# Nanobody side chains at a helical face of a pectinesterase inhibitor domain

A surface that mixes exposed hydrophobic side chains with carboxylates poses a chemical problem: a binder must cover the former without stripping the latter of hydrogen-bond partners. A helical face of a pectinesterase inhibitor domain-containing protein from Rosoideae presented this problem to a 125-residue nanobody. All structures and binding effects described here were computed, not measured.

Target: MADNLISQTCLKTPKPDVCVSSLESVPQSSNADIRGLALIMSDEVLKAKAQAARNIINELIKHSPSTQSLLACTDYYGIIIEFHIKKQAHDGITGVQPRKAAQQAMDDTVYLVNECNNGLGFSAGSPLTEMSTSVADIATITKAIVQILS

Starting nanobody: DVQLVESGGGLVQAGGSLRLSCAASGFPFIPSVMYWGRQAPGKGREWVSGIGYGNSNAAYASSVKGRFTISRDNAKNTLYLQMNNLKPEDTALYYCAKGPPYSPRLEGVDAFDYWGQGTQVTVSS

The two are predicted to dock like this:
Amino acid sequence: MADNLISQTCLKTPKPDVCVSSLESVPQSSNADIRGLALIMSDEVLKAKAQAARNIINELIKHSPSTQSLLACTDYYGIIIEFHIKKQAHDGITGVQPRKAAQQAMDDTVYLVNECNNGLGFSAGSPLTEMSTSVADIATITKAIVQILS
Amino acid sequence: DVQLVESGGGLVQAGGSLRLSCAASGFPFIPSVMYWGRQAPGKGREWVSGIGYGNSNAAYASSVKGRFTISRDNAKNTLYLQMNNLKPEDTALYYCAKGPPYSPRLEGVDAFDYWGQGTQVTVSS
């Protein structure tokens, strides 16, 4: 009986529990179709995680000399928010562009997260490591939901 | 097709100012590092400045640092160069250029993926 659209959609993603908890944290999810769930995951959940990661990086810059690695990371999260989420994923999910534009934006998001992490070399368990893992997880989940739209 | 169209060049007296613009189209602007380069008569191309996504992520050639400011407007796909305290040695054809998407490299003419036709800046004494 708990076969609501959120649960059914999330079972088709690589991390169903993260998918469910993320969508349930946004009240509009209870009334969304699958396309709406993909939009919520990208425009609301992923965007919030990416902004939180960027805020952590900006705090690091305030308290230490800026390095090229930190400046590159700040730029990567700017690109994730303003290009991957706001343009490529939004247009791919809403049909302004083919769905593969949104799938590519999610792959490129994971790539940039990894490039930032490789440049910084943070220890396991740091707030940035946890947030960057969360960004990558949400991007991967979003890609899986977009694949269902076909 | 990639297009980079520069404007704002001209003749100016030493100590003066000019603002160059570059209208970009045909490629993903936001993830691309953007550059200004210049070429004086009889000289090779010289990297002047580069800028990442954020306006605070910029680098400058030592000869222009403190006098020139690169900036970008990601909503308008436009790159700018504010040139202050111009000197006769700044006389050159100024062109805007792009790097490949997602490259973090801000410096060097060998980073340029594509460049425009340029706009002439002439600084008289």
């Amino acid at each position: 009986m708990a076969d609501n659209l959120i649960s059914q959609t999330c079972l088709k993603t690589p991390k169903p529990d993260v998918c469910v908890s993320s969508l349930e944290s946004v009240p509009q999810s209870s009334n969304a179709d699958i396309r709406g769930l993909a939009l919520i995951m990208s425009d609301e959940v992923l965007k919030a995680k990416a902004q939180a990661a960027r805020n952590i990086i900006n705090e690091l810059i305030k308290h230490s000399p800026s390095t090229q690695s930190l400046l590159a990371c700040t730029d990567y999260y700017g690109i994730i928010i303003e290009f991957h989420i706001k343009k490529q994923a939004h247009d791919g999910i809403t049909g302004v562009q083919p769905r593969k534009a949104a799938q590519q934006a999610m792959d490129d998001t994971v790539y940039l997260v990894n490039e930032c992490n490789n440049g910084l070399g943070f220890s396991a368990g740091s707030p940035l490591t946890e947030m960057s893992t969360s960004v990558a997880d949400i991007a991967t989940i979003t890609k899986a939901i977009v694949q269902i739209l076909s | 097709d990639v297009q980079l169209v520069e404007s704002g060049g001209g003749l100016v007296q030493a100590g003066g100012s000019l603002r160059l613009s570059c209208a970009a189209s045909g490629f993903p602007f936001i993830p691309s590092v953007m550059y200004w380069g210049r070429q004086a008569p009889g000289k090779g191309r010289e990297w002047v400045s580069g800028i990442g996504y954020g306006n605070s992520n910029a680098a400058y050639a030592s000869s222009v640092k403190g006098r020139f400011t690169i900036s970008r407007d990601n909503a308008k796909n436009t790159l700018y160069l504010q040139m202050n305290n111009l000197k006769p040695e700044d006389t050159a054809l100024y062109y805007c250029a792009k790097g490949p998407p997602y490259s973090p490299r801000l410096e060097g003419v060998d980073a340029f993926d594509y460049w425009g036709q340029g706009t002439q800046v002439t600084v008289s004494s």

Numbering is sequential along each chain, not by antibody convention. Initially, the nanobody's CDR1 residues Pro28, Ile30 and Pro31 covered a patch formed by target Ile79 and Phe83. In CDR2, Asn57 and the backbones of Tyr53 and Gly54 hydrogen-bonded to target Asp75. In CDR3, Tyr102 hydrogen-bonded to target His84 and Asp108. Each nanobody mutant was built from and compared with the working design, the best so far.

## 1. Positions 30 and 57

With valine in place of Ile30 and glutamine in place of Asn57, the binder was predicted to greatly underperform the starting design. No reliable pose emerged. Valine may have fallen short of target Ile79 and Phe83, or the longer amide may have fitted Asp75 poorly.

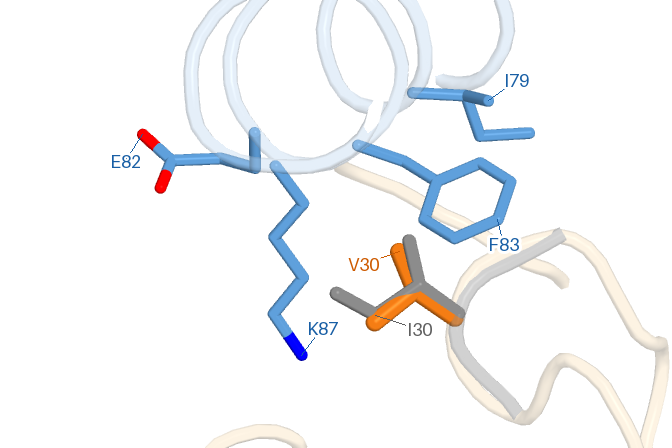
Valine (orange) in place of Ile30 (gray), overlaid on the earlier pose, with target Ile79 and Phe83 (blue). Here and below, any dashes link polar atoms that lie close in one sampled model; some don't hold up in repeat predictions, and the text doesn't count them.

## 2. Positions 30 and 57

The mutant carrying tyrosine in place of Ile30 and histidine in place of Asn57 fell far behind in predicted binding. It could not be placed confidently, so crowding of target Ile79 or Asp75 by the rings remained conjecture.

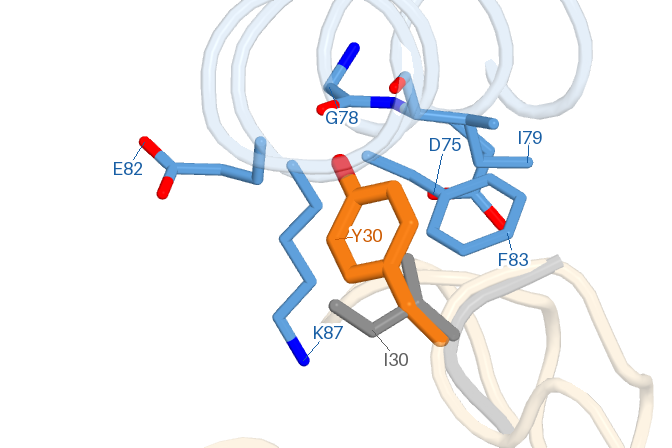
Tyrosine in place of Ile30, overlaid on the earlier pose, with target Ile79 and Phe83.

## 3. Positions 52, 53 and 102

With glutamate in place of Gly52, valine in place of Tyr53 and isoleucine in place of Tyr102, the modelled interaction weakened greatly. The pose was uncertain, but two contacting rings were gone, and glutamate may have repelled target Asp75.

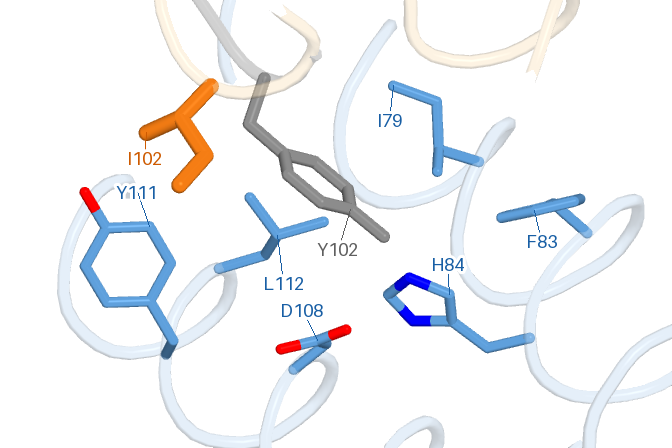
Isoleucine in place of Tyr102, overlaid on the earlier pose, with target His84 and Asp108.

## 4. Positions 30, 57 and 102

Given serine in place of Ile30, lysine in place of Asn57 and threonine in place of Tyr102, predicted binding dropped sharply. No dependable pose was found. The smaller residues plausibly left target Phe83 and Leu112 less covered.

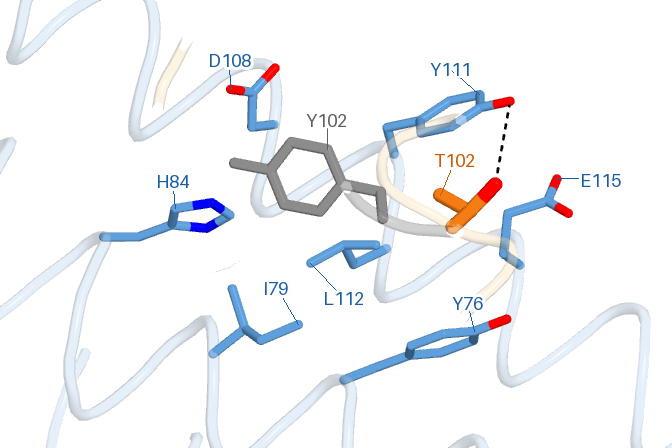
Threonine in place of Tyr102, with target His84, Asp108 and Leu112.

## 5. Positions 53, 101 and 104

For phenylalanine in place of Tyr53, lysine in place of Pro101 and tyrosine in place of Pro104, computed affinity improved, and this became the working design.

Phe53 kept the backbone bond to target Asp75 and the packing on Gly78, Ile79 and Glu82, suggesting a dispensable hydroxyl. Lys101 formed a salt bridge with target Asp108, where proline had made no steady contact. Pro104 had only grazed the surface, whereas Tyr104 lay across target Gln68, Leu71, Ala72 and Tyr76 and hydrogen-bonded to Asp75. Binder Tyr102 also reached target Tyr111. No swap could be credited alone.

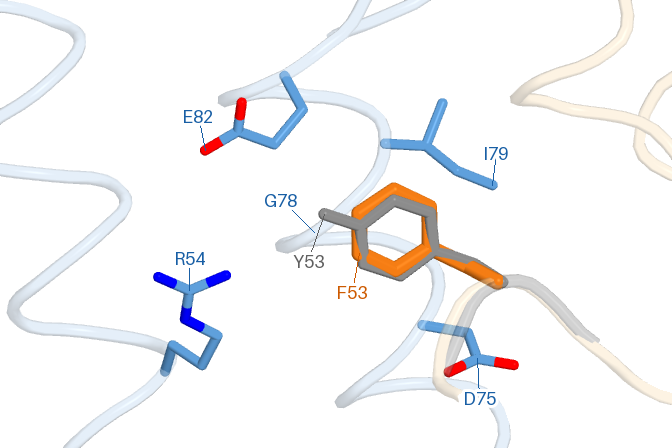
Phenylalanine in place of Tyr53, with target Asp75, Gly78, Ile79 and Glu82.

## 6. Positions 28, 102 and 104

With valine in place of Pro28, leucine in place of Tyr102 and phenylalanine in place of Tyr104, the binder was expected to underperform the working design. Val28 still met target Phe83, but the tyrosines' hydrogen bonds to target His84, Asp108 and Asp75 vanished, a likely cost. Phe104 shifted toward target Ile79 and Leu112.

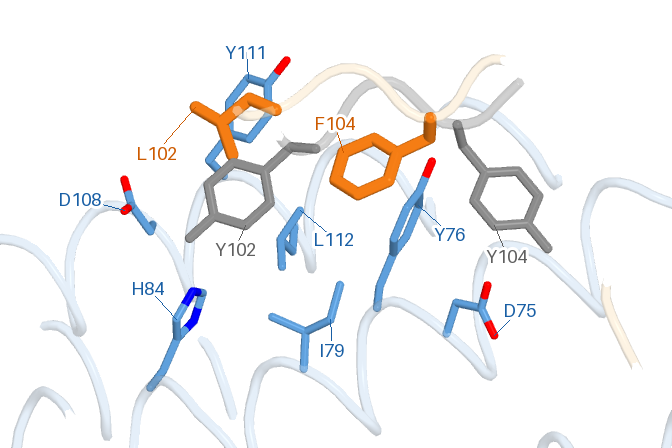
Leucine in place of Tyr102 and phenylalanine in place of Tyr104, with target Asp75, His84 and Asp108.

## 7. Positions 31, 53 and 104

The mutant carrying glycine in place of Pro31, tyrosine in place of Phe53 and phenylalanine in place of Tyr104 was predicted to bind far worse. Its placement was unresolved. Glycine may have loosened CDR1, and Phe104 had no hydroxyl to offer target Asp75.

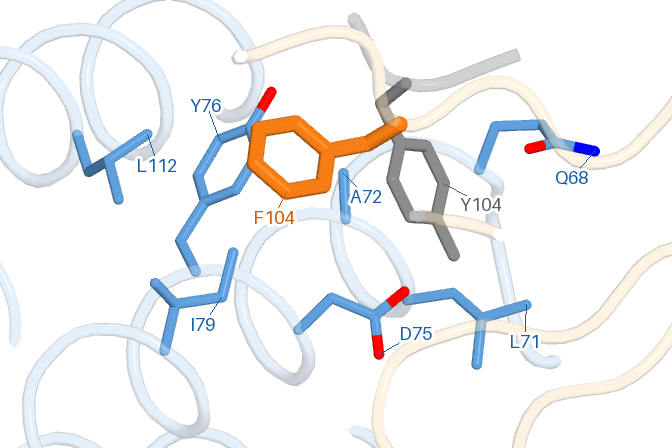
Phenylalanine in place of Tyr104, with target Asp75 and Tyr76.

## 8. Positions 30, 53 and 104

With leucine in place of Ile30, tyrosine in place of Phe53 and glutamate in place of Tyr104, the modelled interaction lost much strength. Leu30 left target Phe83, and Tyr53 lost target Glu82. Glu104 bonded to target Tyr76, probably poor compensation for the ring's broad packing. The salt bridge from binder Lys101 also disappeared.

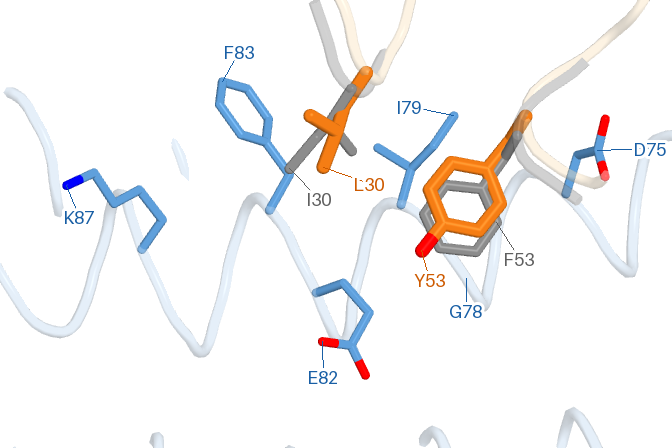
Tyrosine in place of Phe53 and leucine in place of Ile30, with target Ile79, Glu82 and Phe83.

## 9. Positions 31, 52 and 57

Given valine in place of Pro31, histidine in place of Gly52 and leucine in place of Asn57, predicted binding fell steeply. No trustworthy pose resulted. Leucine could not reproduce the amide's bond to target Asp75, and histidine may have crowded that carboxylate.

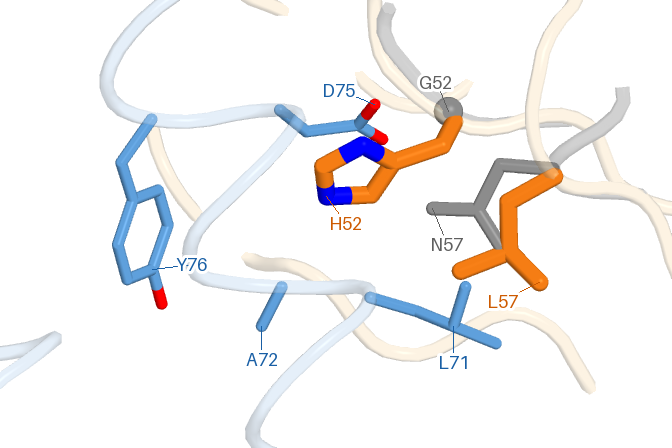
Leucine in place of Asn57 and histidine in place of Gly52, overlaid on the earlier pose, with target Leu71 and Asp75.

## 10. Positions 52, 53 and 57

For lysine in place of Gly52, isoleucine in place of Phe53 and tyrosine in place of Asn57, computed affinity declined greatly. Lys52 formed a salt bridge with target Asp75, but positions 53 and 57 lost steady contact. The charge pair apparently could not replace their packing and hydrogen bonds.

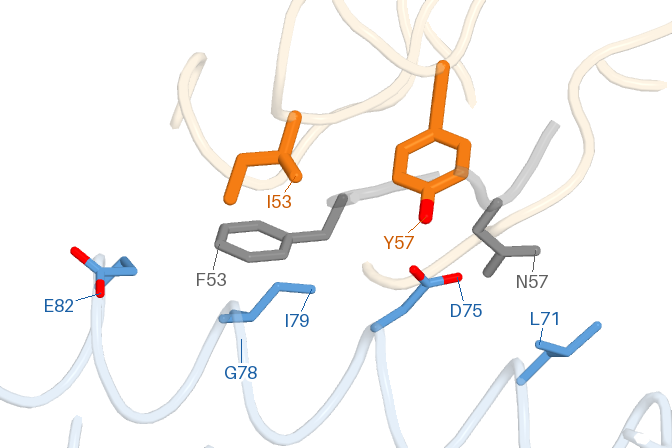
Isoleucine in place of Phe53 and tyrosine in place of Asn57, with target Asp75 and Ile79.

## 11. Positions 54 and 101

With serine in place of Gly54 and serine in place of Lys101, the binder was predicted to outbind the working design, and both swaps were kept. Ser54 retained the backbone bond to target Asp75, while Ser101 gave up the salt bridge to target Asp108. The contacts did not explain the gain.

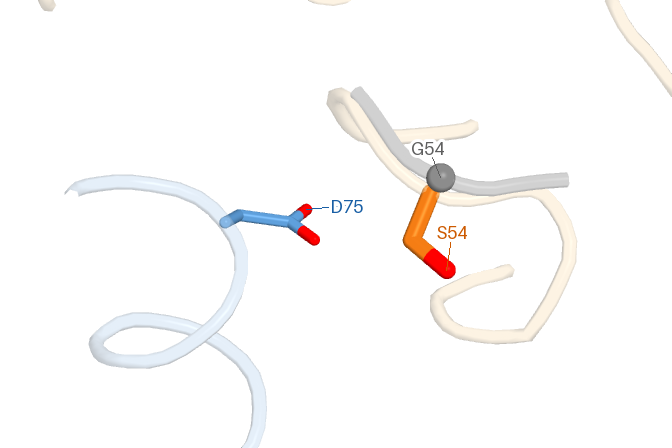
Serine in place of Gly54, with target Asp75.

## 12. Positions 28, 101 and 109

The mutant carrying aspartate in place of Pro28, lysine in place of Ser101 and isoleucine in place of Val109 surpassed the working design in predicted binding and replaced it. Asp28 stayed against target Phe83, Lys101 only brushed the target, and position 109 still lacked steady contact. Binder Tyr104 gained packing against target Gln68 and Leu71, suggesting an indirect benefit.

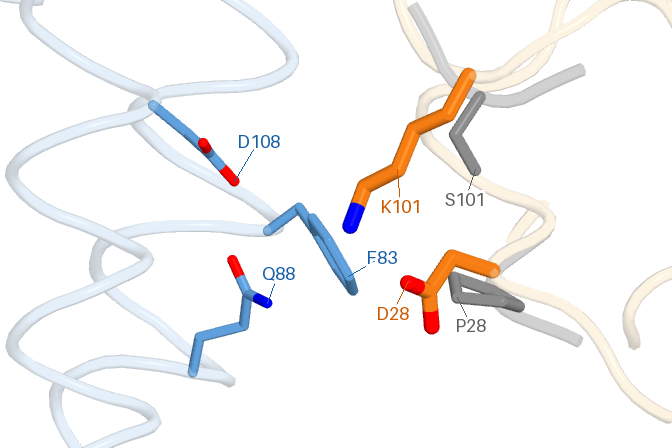
Aspartate in place of Pro28 and lysine in place of Ser101, with target Phe83, Gln88 and Asp108.

## 13. Positions 30, 31 and 57

With phenylalanine in place of Ile30, isoleucine in place of Pro31 and histidine in place of Asn57, the modelled interaction became far weaker. His57 bonded to target Asp75 but lost asparagine's bond to the Leu71 backbone. Binder positions 28 and 31 left target Phe83, and Phe53 left target Gly78 and Glu82, perhaps displaced by added bulk.

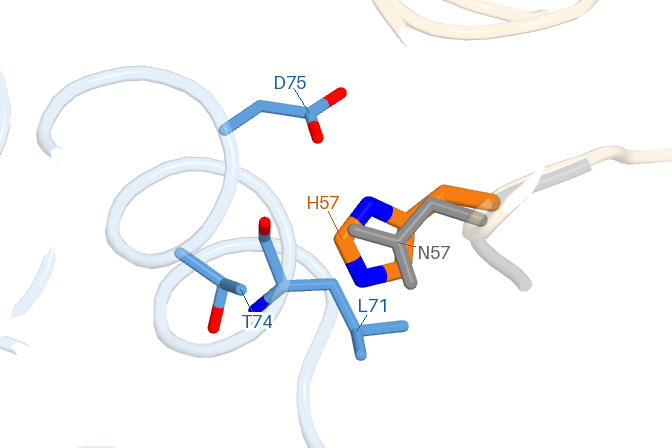
Histidine in place of Asn57, with target Leu71, Thr74 and Asp75.

## 14. Positions 28, 30 and 53

Given valine in place of Asp28, phenylalanine in place of Ile30 and asparagine in place of Phe53, predicted binding dropped heavily. Phe30 took over target Gly78 and Glu82 from position 53, but binder Ser54 and Tyr104 lost their bonds to target Asp75, which may have outweighed that packing.

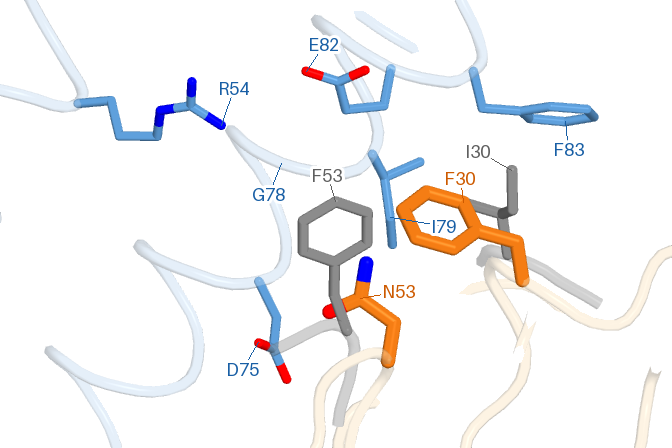
Asparagine in place of Phe53 and phenylalanine in place of Ile30, with target Asp75, Gly78 and Glu82.

## 15. Positions 28, 31 and 104

For glutamate in place of both Asp28 and Pro31, and histidine in place of Tyr104, computed affinity declined. Glu28 still met target Phe83, but Glu31 lay near target Asp108, probably repelling it. His104 bonded to target Tyr76 instead of Asp75 and covered less surface.

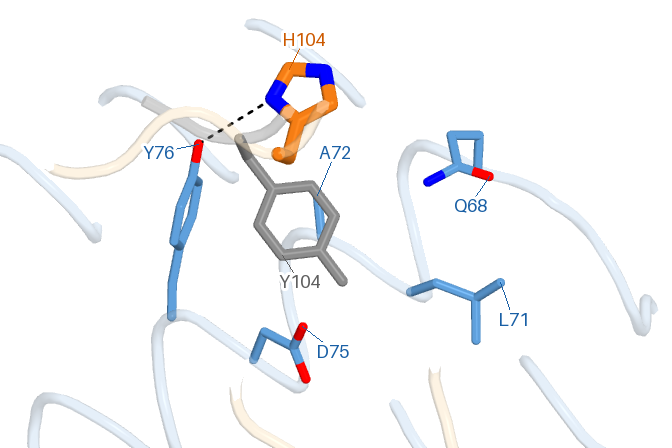
Histidine in place of Tyr104, with target Ala72, Asp75 and Tyr76.

## 16. Positions 57 and 106

With isoleucine in place of Asn57 and glutamine in place of Leu106, the binder was expected to trail the working design by far. Ile57 touched target Leu71 but hydrogen-bonded to neither it nor Asp75. Leu106 had only skimmed target Gln68, making those lost bonds the likelier cause.

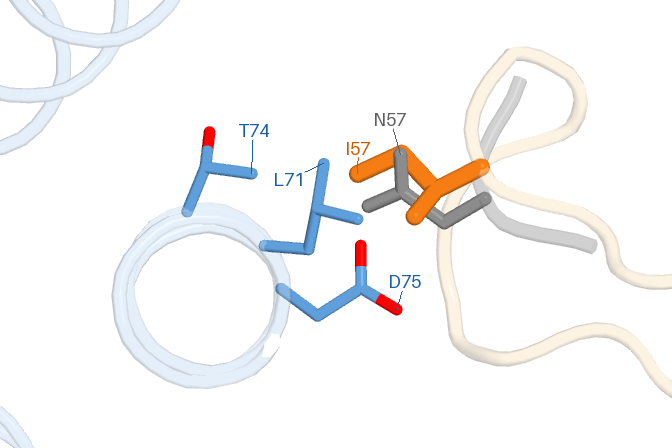
Isoleucine in place of Asn57, with target Leu71 and Asp75.

## 17. Positions 28, 30 and 102

The mutant carrying phenylalanine in place of Asp28, asparagine in place of Ile30 and isoleucine in place of Tyr102 was predicted to bind much more weakly. Both CDR1 residues still met target Phe83, but the pose shifted. Ile102 retained only target Tyr111, and losing the bonds to target His84 and Asp108 probably contributed.

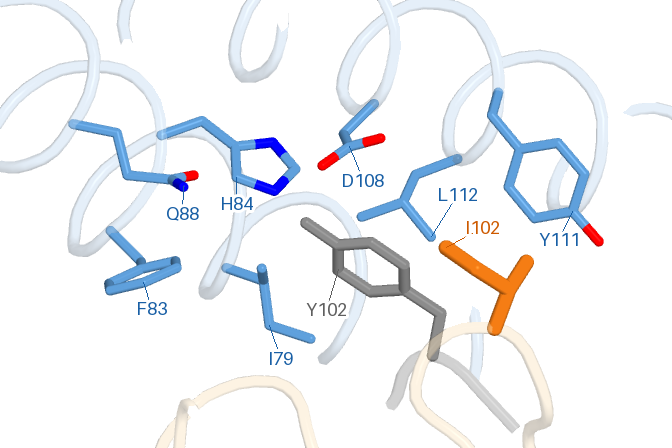
Isoleucine in place of Tyr102, with target His84, Asp108 and Tyr111.

## What the predictions favored

Mutant 12 was the best design, far ahead of the start in predicted binding. It differed from the start by Asp28, Phe53, Ser54, Lys101, Tyr104 and Ile109.

Final nanobody: DVQLVESGGGLVQAGGSLRLSCAASGFDFIPSVMYWGRQAPGKGREWVSGIGFSNSNAAYASSVKGRFTISRDNAKNTLYLQMNNLKPEDTALYYCAKGPKYSYRLEGIDAFDYWGQGTQVTVSS

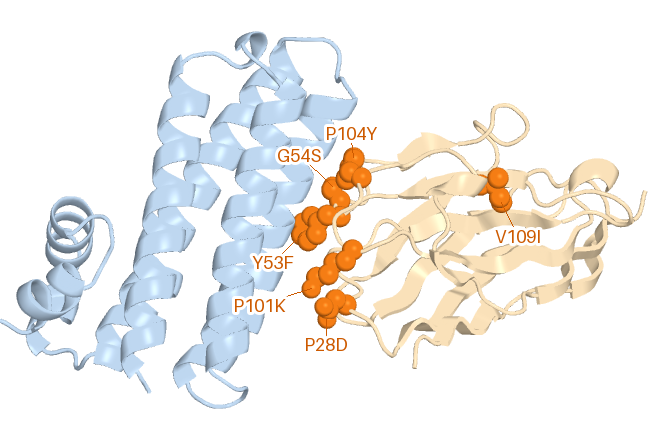
The final complex, with the target pale blue, the binder pale orange and side chains that differ from the start as orange spheres.

Every mutant combined swaps, so individual preferences remained inferences. The predictions favored surrounding target Asp75 with neutral hydrogen-bond donors: binder Asn57, Tyr104 and the backbone at positions 53 and 54. They also favored an aromatic ring at binder position 53, tyrosines that both packed and hydrogen-bonded at 102 and 104, and nonpolar Ile30 and Pro31 against target Phe83. Varied side chains at binder position 28 kept their contact, and a salt bridge from 101 appeared optional.

The predictions weighed against enlarging binder Gly52, replacing Ile30, Pro31, Asn57 or either of those tyrosines, and placing carboxylates at 31 or 104, near the target's own acids.